Tuning an antibody against a DUF5329 domain protein

The target, a DUF5329 domain-containing protein from Gammaproteobacteria: MSRPARVIAILAALLAGTAYAVNDHAEIQHLLSTIGSSGCTFIRNGQDHPAEEAEDHLRMKYRRAGTRITTAEAFIERLASKSSWTGRPYLIRCGADAAVPSANWLTNRLDQFRTARSGT

The starting antibody Fv, heavy and light variable domains: VH: QVHLVQSGSELKKPGASVKVSCKASGYNFTLLEIKWVRQAPGQGLEWMGWIEVGNGNPAYAQGFTGRFVFSLDTSVDTAFLEISSLKTEDTGIYYCATENVPDDEERYPSFYQLDVWGRGTLVTVSS VL: QSVLTQPPSASGTPGQSVNISCSGSSSNLRVRSFYWYQQLPGTAPKLLIYRNNKRPSGVPDRFSGSKSDTSASLAISGLRSEDEADYYCATRGDYLNTPLFGGGTKLTVL

Structure prediction before any mutation:
């Protein structure tokens, strides 16, 4: 949970050849996987997209960001909240429920992931 | 078009180490994800994991979190797989693979759409 | 944990059609796309079908894919001797985001 541990983990991963100790990357990968497995409809610029295509879109944005995105909060705020072209919020609709901003949905999933990890 | 060139066959004894290389060309290396797939003799394909070139972060499938290390040298557009403490059951062909990355934001490759494969590197571990 | 089951072998004669099945063990595969790979003898795998039913450039339209519920099928029409290969289905796995391959099907063209 602390920034010093993440810095140490990055250095340890390079020395040990593993990035598993990088908690922020694992959180971003969890969010991407949760999107793709949700079965929900993602709405971008007024168009519906299947969940797996939304995951693929956000993975490409994450790849293009390189080292500029290092936290799950930055991933949500800068890449997964709204279109860089139109400024329109990304929305998600699950089942019969009303569409909600993807930022809110992802923040809830991040909180759930963090809660589950802290219990272990 | 992305191309992947892998290093040649390796013959090793148990307990040794091996480092397989996978050189990419034809696209911006930092935008690739390099996937590693193992195939034991007479067996099917098995995911080992991947490495995101742009941030250097590897992810390993279950069963590959110990002796298997993915790494990069971005100065020569090359990904590596290192296997330490080799066992006879590590004998097999090791493939690197990636997707072709489209040139616009309206087309996104599937994460598991492996359009481009290296030829494979045979690693033989025998006493 | 999810498993993709393929028949270990299939056969046909030139000009015929064959279907290769891929049965998923988990209901969460209802929301997953399926992929197919061809591996000719002594060569690396080649992507044949992505996102259930789409063909990459250069793959002839006699190869087609479909999905129903948690299962997928690869159809090969107008069989040719060069289609003799191993065929693997693949999908995104749910457990720890681990991808899955089927066990493979050896197709013999008689």
């Amino acid at each position: 949970m602390s920034r010093p541990a993440r810095v140490i983990a990055i250095l340890a991963a390079l020395l040990a050849g593993t990035a598993y100790a990088v908690n922020d990357h694992a959180e971003i990968q969890h969010l991407l996987s949760t999107i793709g497995s949700s079965g929900c409809t993602f709405i971008r610029n007024g168009q519906d997209h299947p969940a797996e295509e939304a995951e693929d879109h956000l993975r490409m944005k994450y790849r293009r960001a390189g080292t500029r995105i290092t936290t799950a909060e930055a991933f949500i705020e800068r890449l997964a909240s709204k279109s860089s072209w139109t400024g329109r919020p990304y929305l998600i609709r699950c089942g019969a429920d009303a569409a909600v901003p993807s930022a809110n949905w992802l923040t809830n999933r991040l909180d759930q992931f963090r809660t589950a990890r802290s219990g272990t | 078009q992305v191309h992947l060139v892998q290093s040649g066959s390796e013959l090793k004894k148990p307990g040794a180490s091996v480092k397989v290389s996978c050189k990419a060309s034809g696209y911006n290396f930092t935008l690739l994800e390099i996937k590693w797939v193992r195939q034991a003799p007479g067996q099917g394909l098995e995911w080992m994991g991947w490495i995101e070139v742009g941030n250097g972060n590897p992810a390993y499938a279950q069963g590959f979190t110990g002796r298997f290390v993915f790494s990069l040298d971005t100065s020569v557009d090359t990904a590596f797989l290192e296997i330490s403490s080799l066992k006879t059951e590590d004998t097999g062909i090791y493939y690197c693979a990636t997707e072709n990355v489209p040139d616009d934001e309206e087309r996104y490759p599937s994460f598991y759409q492996l359009d481009v494969w290296g030829r494979g590197t045979l690693v033989t571990v025998s006493s | 944990q999810s498993v993709l089951t393929q028949p270990p072998s299939a056969s046909g004669t030139p000009g015929q059609s064959v279907n290769i099945s891929c049965s998923g063990s988990s209901s969460n595969l209802r929301v997953r796309s399926f992929y197919w790979y061809q591996q000719l003898p002594g060569t690396a795998p080649k992507l044949l079908i992505y996102r259930n039913n789409k063909r990459p450039s250069g793959v002839p339209d006699r190869f087609s894919g479909s999905k129903s519920d948690t299962s997928a099928s690869l159809a090969i029409s107008g069989l040719r001797s060069e289609d003799e290969a191993d065929y693997y289905c693949a999908t995104r796995g749910d457990y720890l985001n681990t991808p899955l391959f089927g066990g493979g099907t050896k197709l013999t063209v008689l």

The site was mostly helical. One stretch of the target presented His25, Gln29 and Ser33 and led to a loop at Gly39. Another ran from an acidic patch, Glu52, Glu53, Glu55 and Asp56, past Met60 to the basic Arg63 and Arg64. I will label antibody residues heavy or light, numbered sequentially along each chain; unlabelled residues belong to the target. Every structure and every effect on binding here was computed, and none was measured. Each round was compared with the parent sequence, the best design up to that point.

We began in CDR-H3 with heavy p.Pro109Gly, at a proline that rested against Met60. The change did not appreciably alter the predicted affinity. The glycine only grazed Glu53, and the antibody shifted, losing contacts with His25 and Arg59 while forming salt bridges from heavy Glu106 to Arg44 and from light Arg51 to Glu53. Those gains may have offset the losses.

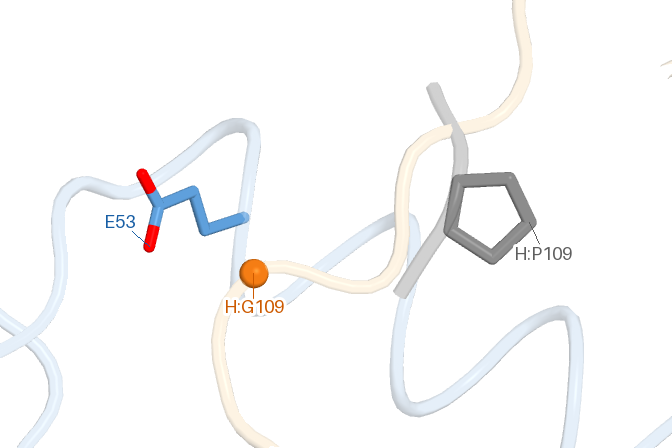
Heavy p.Pro109Gly near Glu53, with the earlier antibody laid onto the new pose; in all close-ups the old side chain is gray, the new one orange and target residues blue. Throughout, dashed lines are the polar contacts of just the one model drawn; the description keeps to bonds found in a majority of the models.

The next round, heavy p.Pro109Glu, put an acid in place of that same proline on Met60. Taken on its own, it appeared to disfavor binding in the model. The glutamate found no lasting partner, the pose moved, and heavy Phe111 came off Arg59. Since glycine had been tolerated, the likelier problem was an unpaired negative charge near the target's acidic patch.

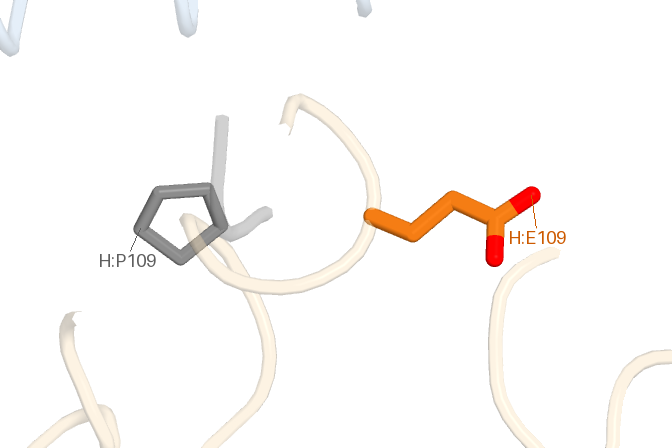
Heavy p.Pro109Glu, with the earlier antibody laid onto the new pose and no target residue near enough to draw.

Then came light p.Arg92Tyr in CDR-L3, where the arginine lay against Glu52 and formed salt bridges with Glu52, Glu55 and Asp56. With tyrosine, predicted binding came out far weaker than for the parent sequence. No reliable pose emerged, so I cannot describe new contacts. Presumably a neutral ring could not replace a guanidinium group amid clustered carboxylates.

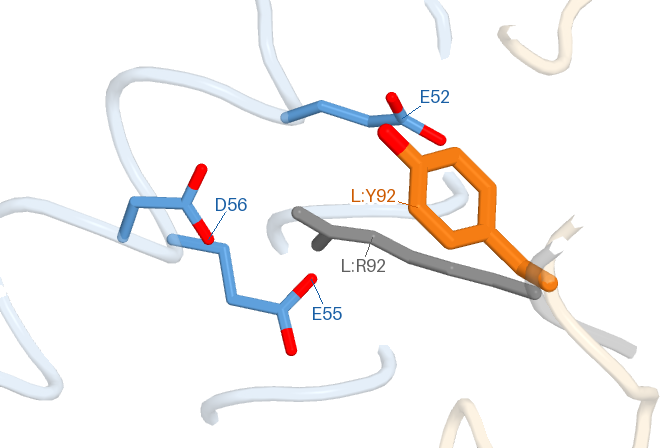
Light p.Arg92Tyr laid onto the earlier pose, beside Glu52, Glu55 and Asp56.

Heavy p.Lys35Asp reversed a charge in CDR-H1, where the lysine sat close to the equally positive Arg63. The computed verdict was far worse, and the antibody could not be placed with confidence. Turning a repulsion into an attraction sounds appealing, but heavy Glu33 and heavy Glu99 already paired with Arg63. The lysine may have balanced those acids or supported the antibody's own structure.

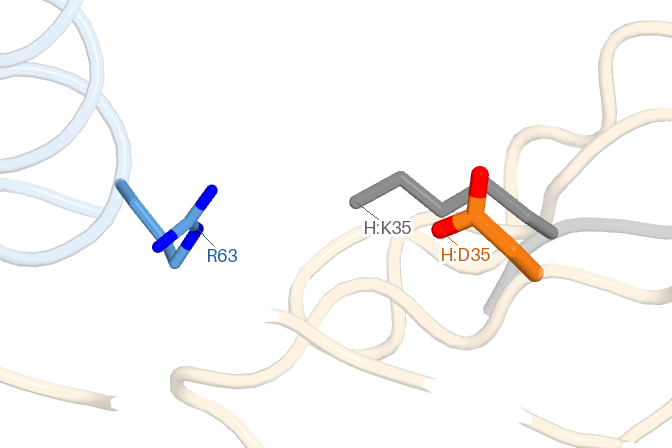
Heavy p.Lys35Asp and the target's Arg63.

The following round combined heavy p.Pro109Gly + light p.Arg92Tyr, replacing both the proline on Met60 and the arginine in the acidic patch. Together they sharply decreased the predicted affinity, again leaving no trustworthy pose. The tyrosine alone had done the same, so it was the probable cause, and a more flexible CDR-H3 offered no rescue.

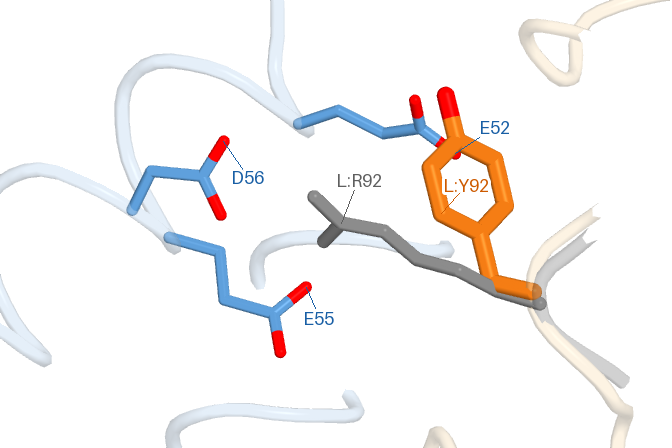
Light p.Arg92Tyr from the double mutant, laid onto the earlier pose beside Glu52, Glu55 and Asp56.

In CDR-L1, light p.Val31Glu changed a valine that leaned on Gly39. By itself, it appeared to be binding-neutral in the prediction. The glutamate kept that contact, and light Arg92 picked up a hydrogen bond to the backbone of Gly36. This position seemed able to hold a longer, charged side chain, though the acid brought no evident benefit.

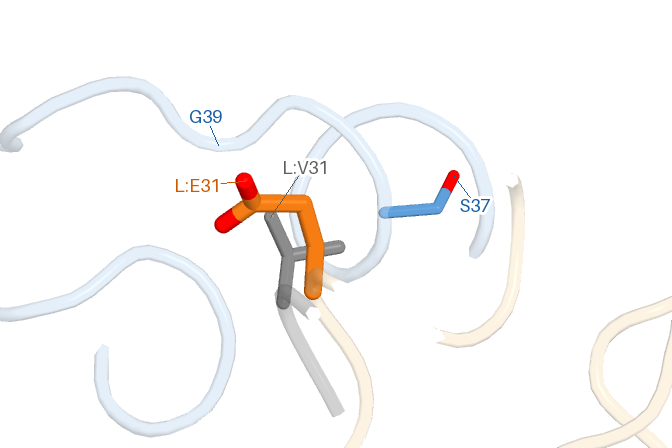
Light p.Val31Glu beside Ser37 and Gly39.

Next door, light p.Arg32Phe replaced an arginine that only brushed Ser37 and Glu52. Modelled binding came out about equal to that of the parent sequence. The ring settled on Ser37, while heavy Glu105 paired with Arg64 and heavy Tyr112 hydrogen-bonded to Glu55. Extra contacts thus did not guarantee progress, and this arginine was apparently dispensable.

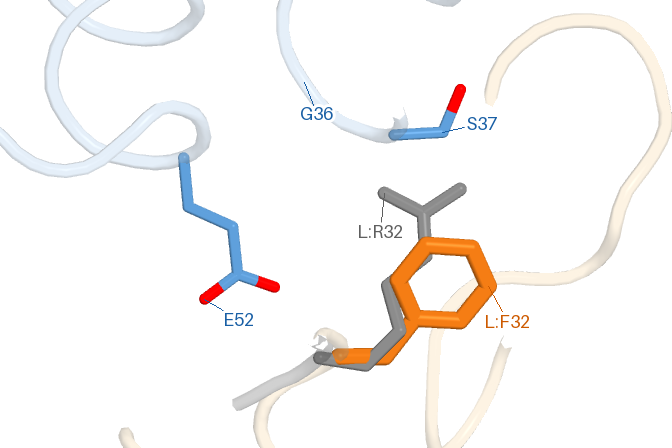
Light p.Arg32Phe with Gly36, Ser37 and Glu52.

We moved to CDR-H2 with heavy p.Asn57Val. The asparagine had packed against His25 and hydrogen-bonded to it. The prediction was better, and this became the parent sequence. The valine had no consistent target contact, but heavy Leu31 now reached Met60, light Arg51 reached Glu53, and heavy Lys35 no longer sat close to Arg63. The benefit may have been indirect, through a small adjustment in fit.

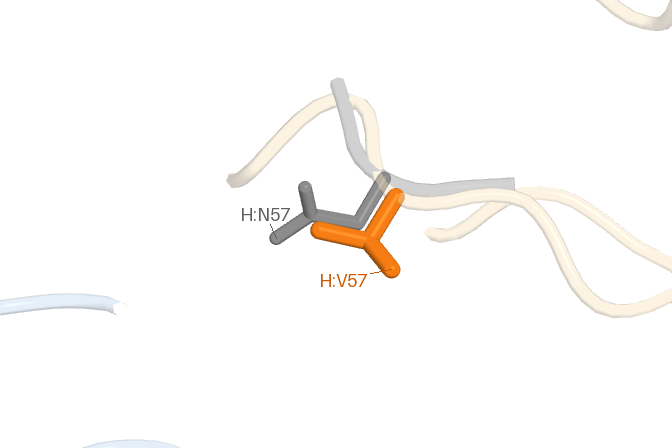
Heavy p.Asn57Val, with the earlier antibody laid onto the new pose and no target residue within drawing range.

On that background, heavy p.Tyr108Thr shortened a CDR-H3 residue whose ring spread across Glu53, Asp56, His57 and Met60. The change decreased the predicted affinity. Threonine merely skimmed Arg44, His49, Asp56 and His57, and light Arg92 lost its salt bridge to Glu52. A small side chain probably could not cover the helix face as the ring had.

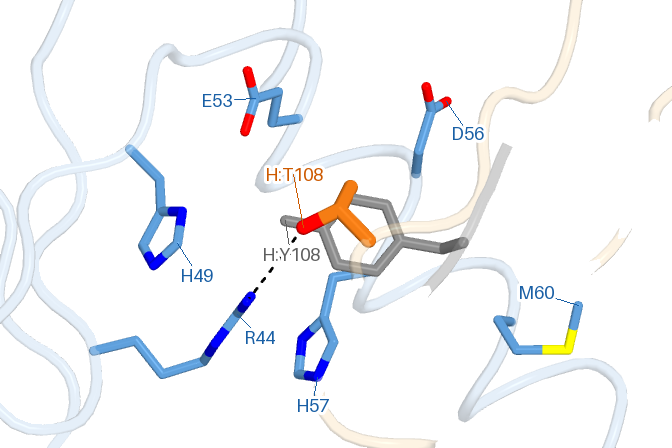
Heavy p.Tyr108Thr with Arg44, His49, Glu53, Asp56, His57 and Met60.

Heavy p.Tyr108Ser + light p.Arg92Lys then altered both that ring and the arginine bridging Glu52, Glu55 and Asp56. As a pair, they appeared to disfavor binding strongly in the model. The serine made no stable contact, the lysine kept only Asp56, and the pose shifted, taking heavy Leu31 and heavy Val101 off Met60. I cannot divide the blame, but the result fitted a need for bulk at heavy 108 and for more than a simple positive charge at light 92.

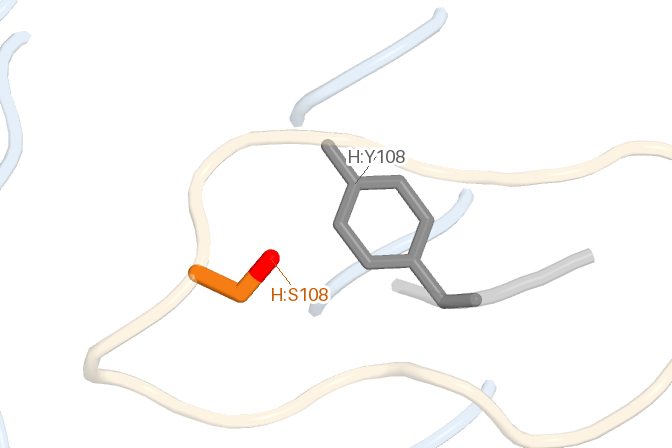
Heavy p.Tyr108Ser from the double mutant, with the earlier antibody laid onto the new pose and no target residue close enough to show.

In CDR-L2, light p.Lys54Asp reversed the charge of a lysine that was just within reach of Glu53. Predicted binding came out weaker than for the parent sequence. The aspartate did not engage the target, and although light Tyr95 met His30, heavy Leu31 lost its packing on Met60 and its backbone hydrogen bond to Arg63. Even at the margin, an acid facing the acidic patch was plausibly repelled.

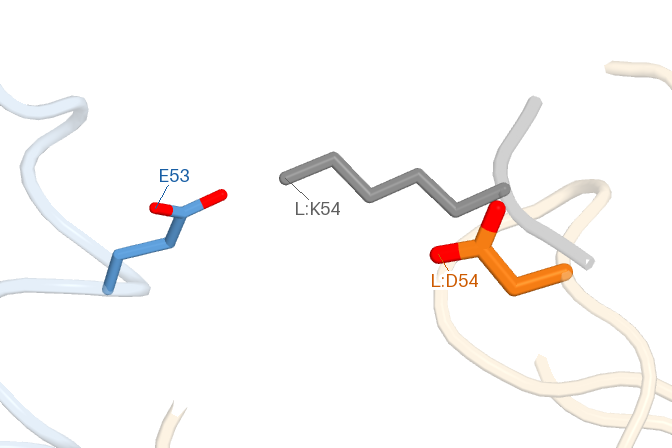
Light p.Lys54Asp and the target's Glu53.

Back in CDR-L3, light p.Tyr95Lys replaced a ring in glancing contact with Gln29 and Ser33. The computed call was better, and the mutation joined heavy p.Asn57Val in the parent sequence. The lysine itself had no steady partner. Instead the antibody resettled, bringing heavy Trp50 and light Leu96 onto Gln29 and light Arg92 onto Gly36, while giving up some contacts with Glu52, Asp56 and Met60. Removing the ring may have let its neighbors approach that helix.

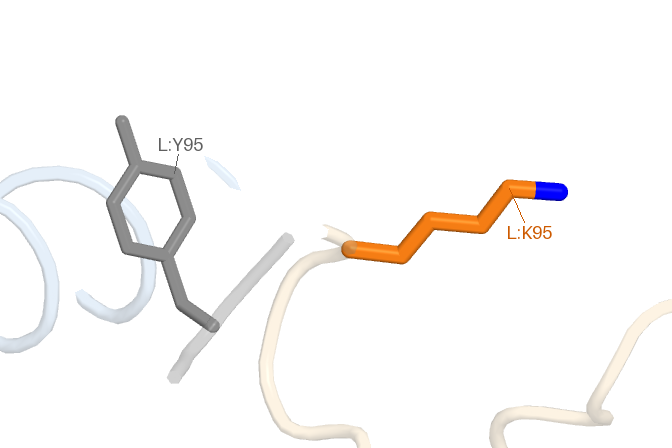
Light p.Tyr95Lys, with the earlier antibody laid onto the new pose and no target residue near enough to appear.

Heavy p.Glu52Tyr, in CDR-H2, changed a glutamate that packed on His25 and hydrogen-bonded to both His25 and Gln29. It lowered the predicted affinity. The tyrosine lay against His25, Gln29, Tyr62 and Arg63 and kept a hydrogen bond to Gln29, but the one to His25 disappeared and heavy Leu31 stopped packing on Arg63. Those losses may have outweighed the broader packing here, though the contacts did not settle it.

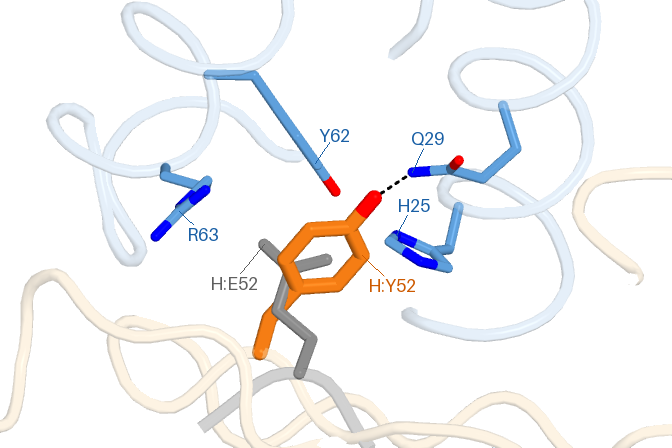
Heavy p.Glu52Tyr among His25, Gln29, Tyr62 and Arg63.

Heavy p.Val57Gln revisited the valine introduced earlier, which by now rested on His25. Taken alone, it appeared binding-neutral in the model, and the valine stayed. Glutamine packed on His25 too. Because a polar residue did about as well, valine's earlier advantage over asparagine was unlikely to reflect hydrophobicity alone.

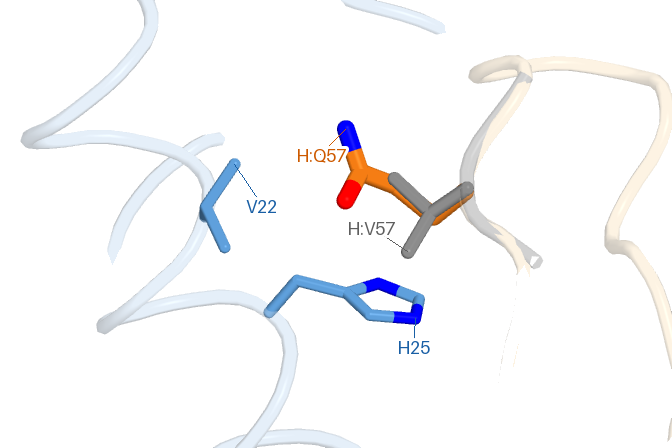
Heavy p.Val57Gln beside Val22 and His25.

Then came heavy p.Glu52Tyr + light p.Val31Arg, replacing the glutamate bonded to His25 and Gln29 and a valine that now only skirted Ser37, Gly39 and Glu52. With both, predicted binding came out stronger than for the parent sequence, and both were kept. The tyrosine packed on His25, Tyr62 and Arg63, while the arginine lay on Gly39 and hydrogen-bonded to the backbone of Ser37 and Ser38. Since the tyrosine alone had hurt this same parent, the arginine made the difference, perhaps by donating hydrogen bonds to carbonyls at the helix end, which neither valine nor glutamate side chains would do. It was never tried alone, so whether the tyrosine helped remained open.

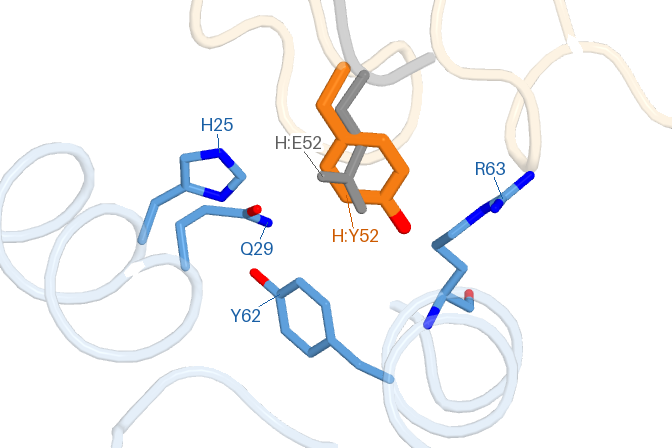
Heavy p.Glu52Tyr from the double mutant, with His25, Gln29, Tyr62 and Arg63.

That design was the overall best, with a confidently modelled interface and predicted binding far better than at the start. It carried heavy p.Glu52Tyr + heavy p.Asn57Val + light p.Val31Arg + light p.Tyr95Lys.

Its sequence: VH: QVHLVQSGSELKKPGASVKVSCKASGYNFTLLEIKWVRQAPGQGLEWMGWIYVGNGVPAYAQGFTGRFVFSLDTSVDTAFLEISSLKTEDTGIYYCATENVPDDEERYPSFYQLDVWGRGTLVTVSS VL: QSVLTQPPSASGTPGQSVNISCSGSSSNLRRRSFYWYQQLPGTAPKLLIYRNNKRPSGVPDRFSGSKSDTSASLAISGLRSEDEADYYCATRGDKLNTPLFGGGTKLTVL

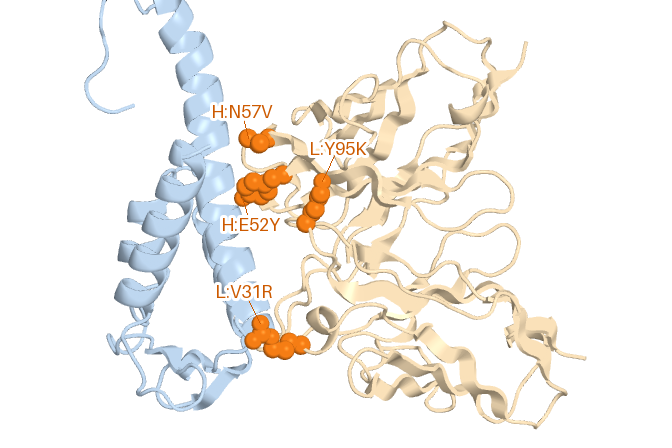
The whole final complex, with the target pale blue, the antibody pale orange and side chains differing from the start as orange spheres.

So what did this target want? The predictions favored matching its charges patch by patch. On the acidic side, that meant arginine at light 92, finally paired with Glu55, supported by light Arg51 on Asp56 and light Ser33 on Glu52. On the basic side, heavy Glu33 and heavy Glu99 held Arg63, with lysine retained at heavy 35. Between them, the models favored a large ring at heavy 108 over Asp56, His57 and Met60, with heavy Val101 and heavy Pro109 also covering the methionine.

Around the edges, the predictions preferred arginine at light 31 for the target's backbone, at least alongside heavy Tyr52, valine or glutamine at heavy 57 by His25, and lysine over tyrosine at light 95. They argued against acids at heavy 35, heavy 109 and light 54, against shrinking heavy Tyr108 or replacing light Arg92, and against introducing heavy Tyr52 on its own.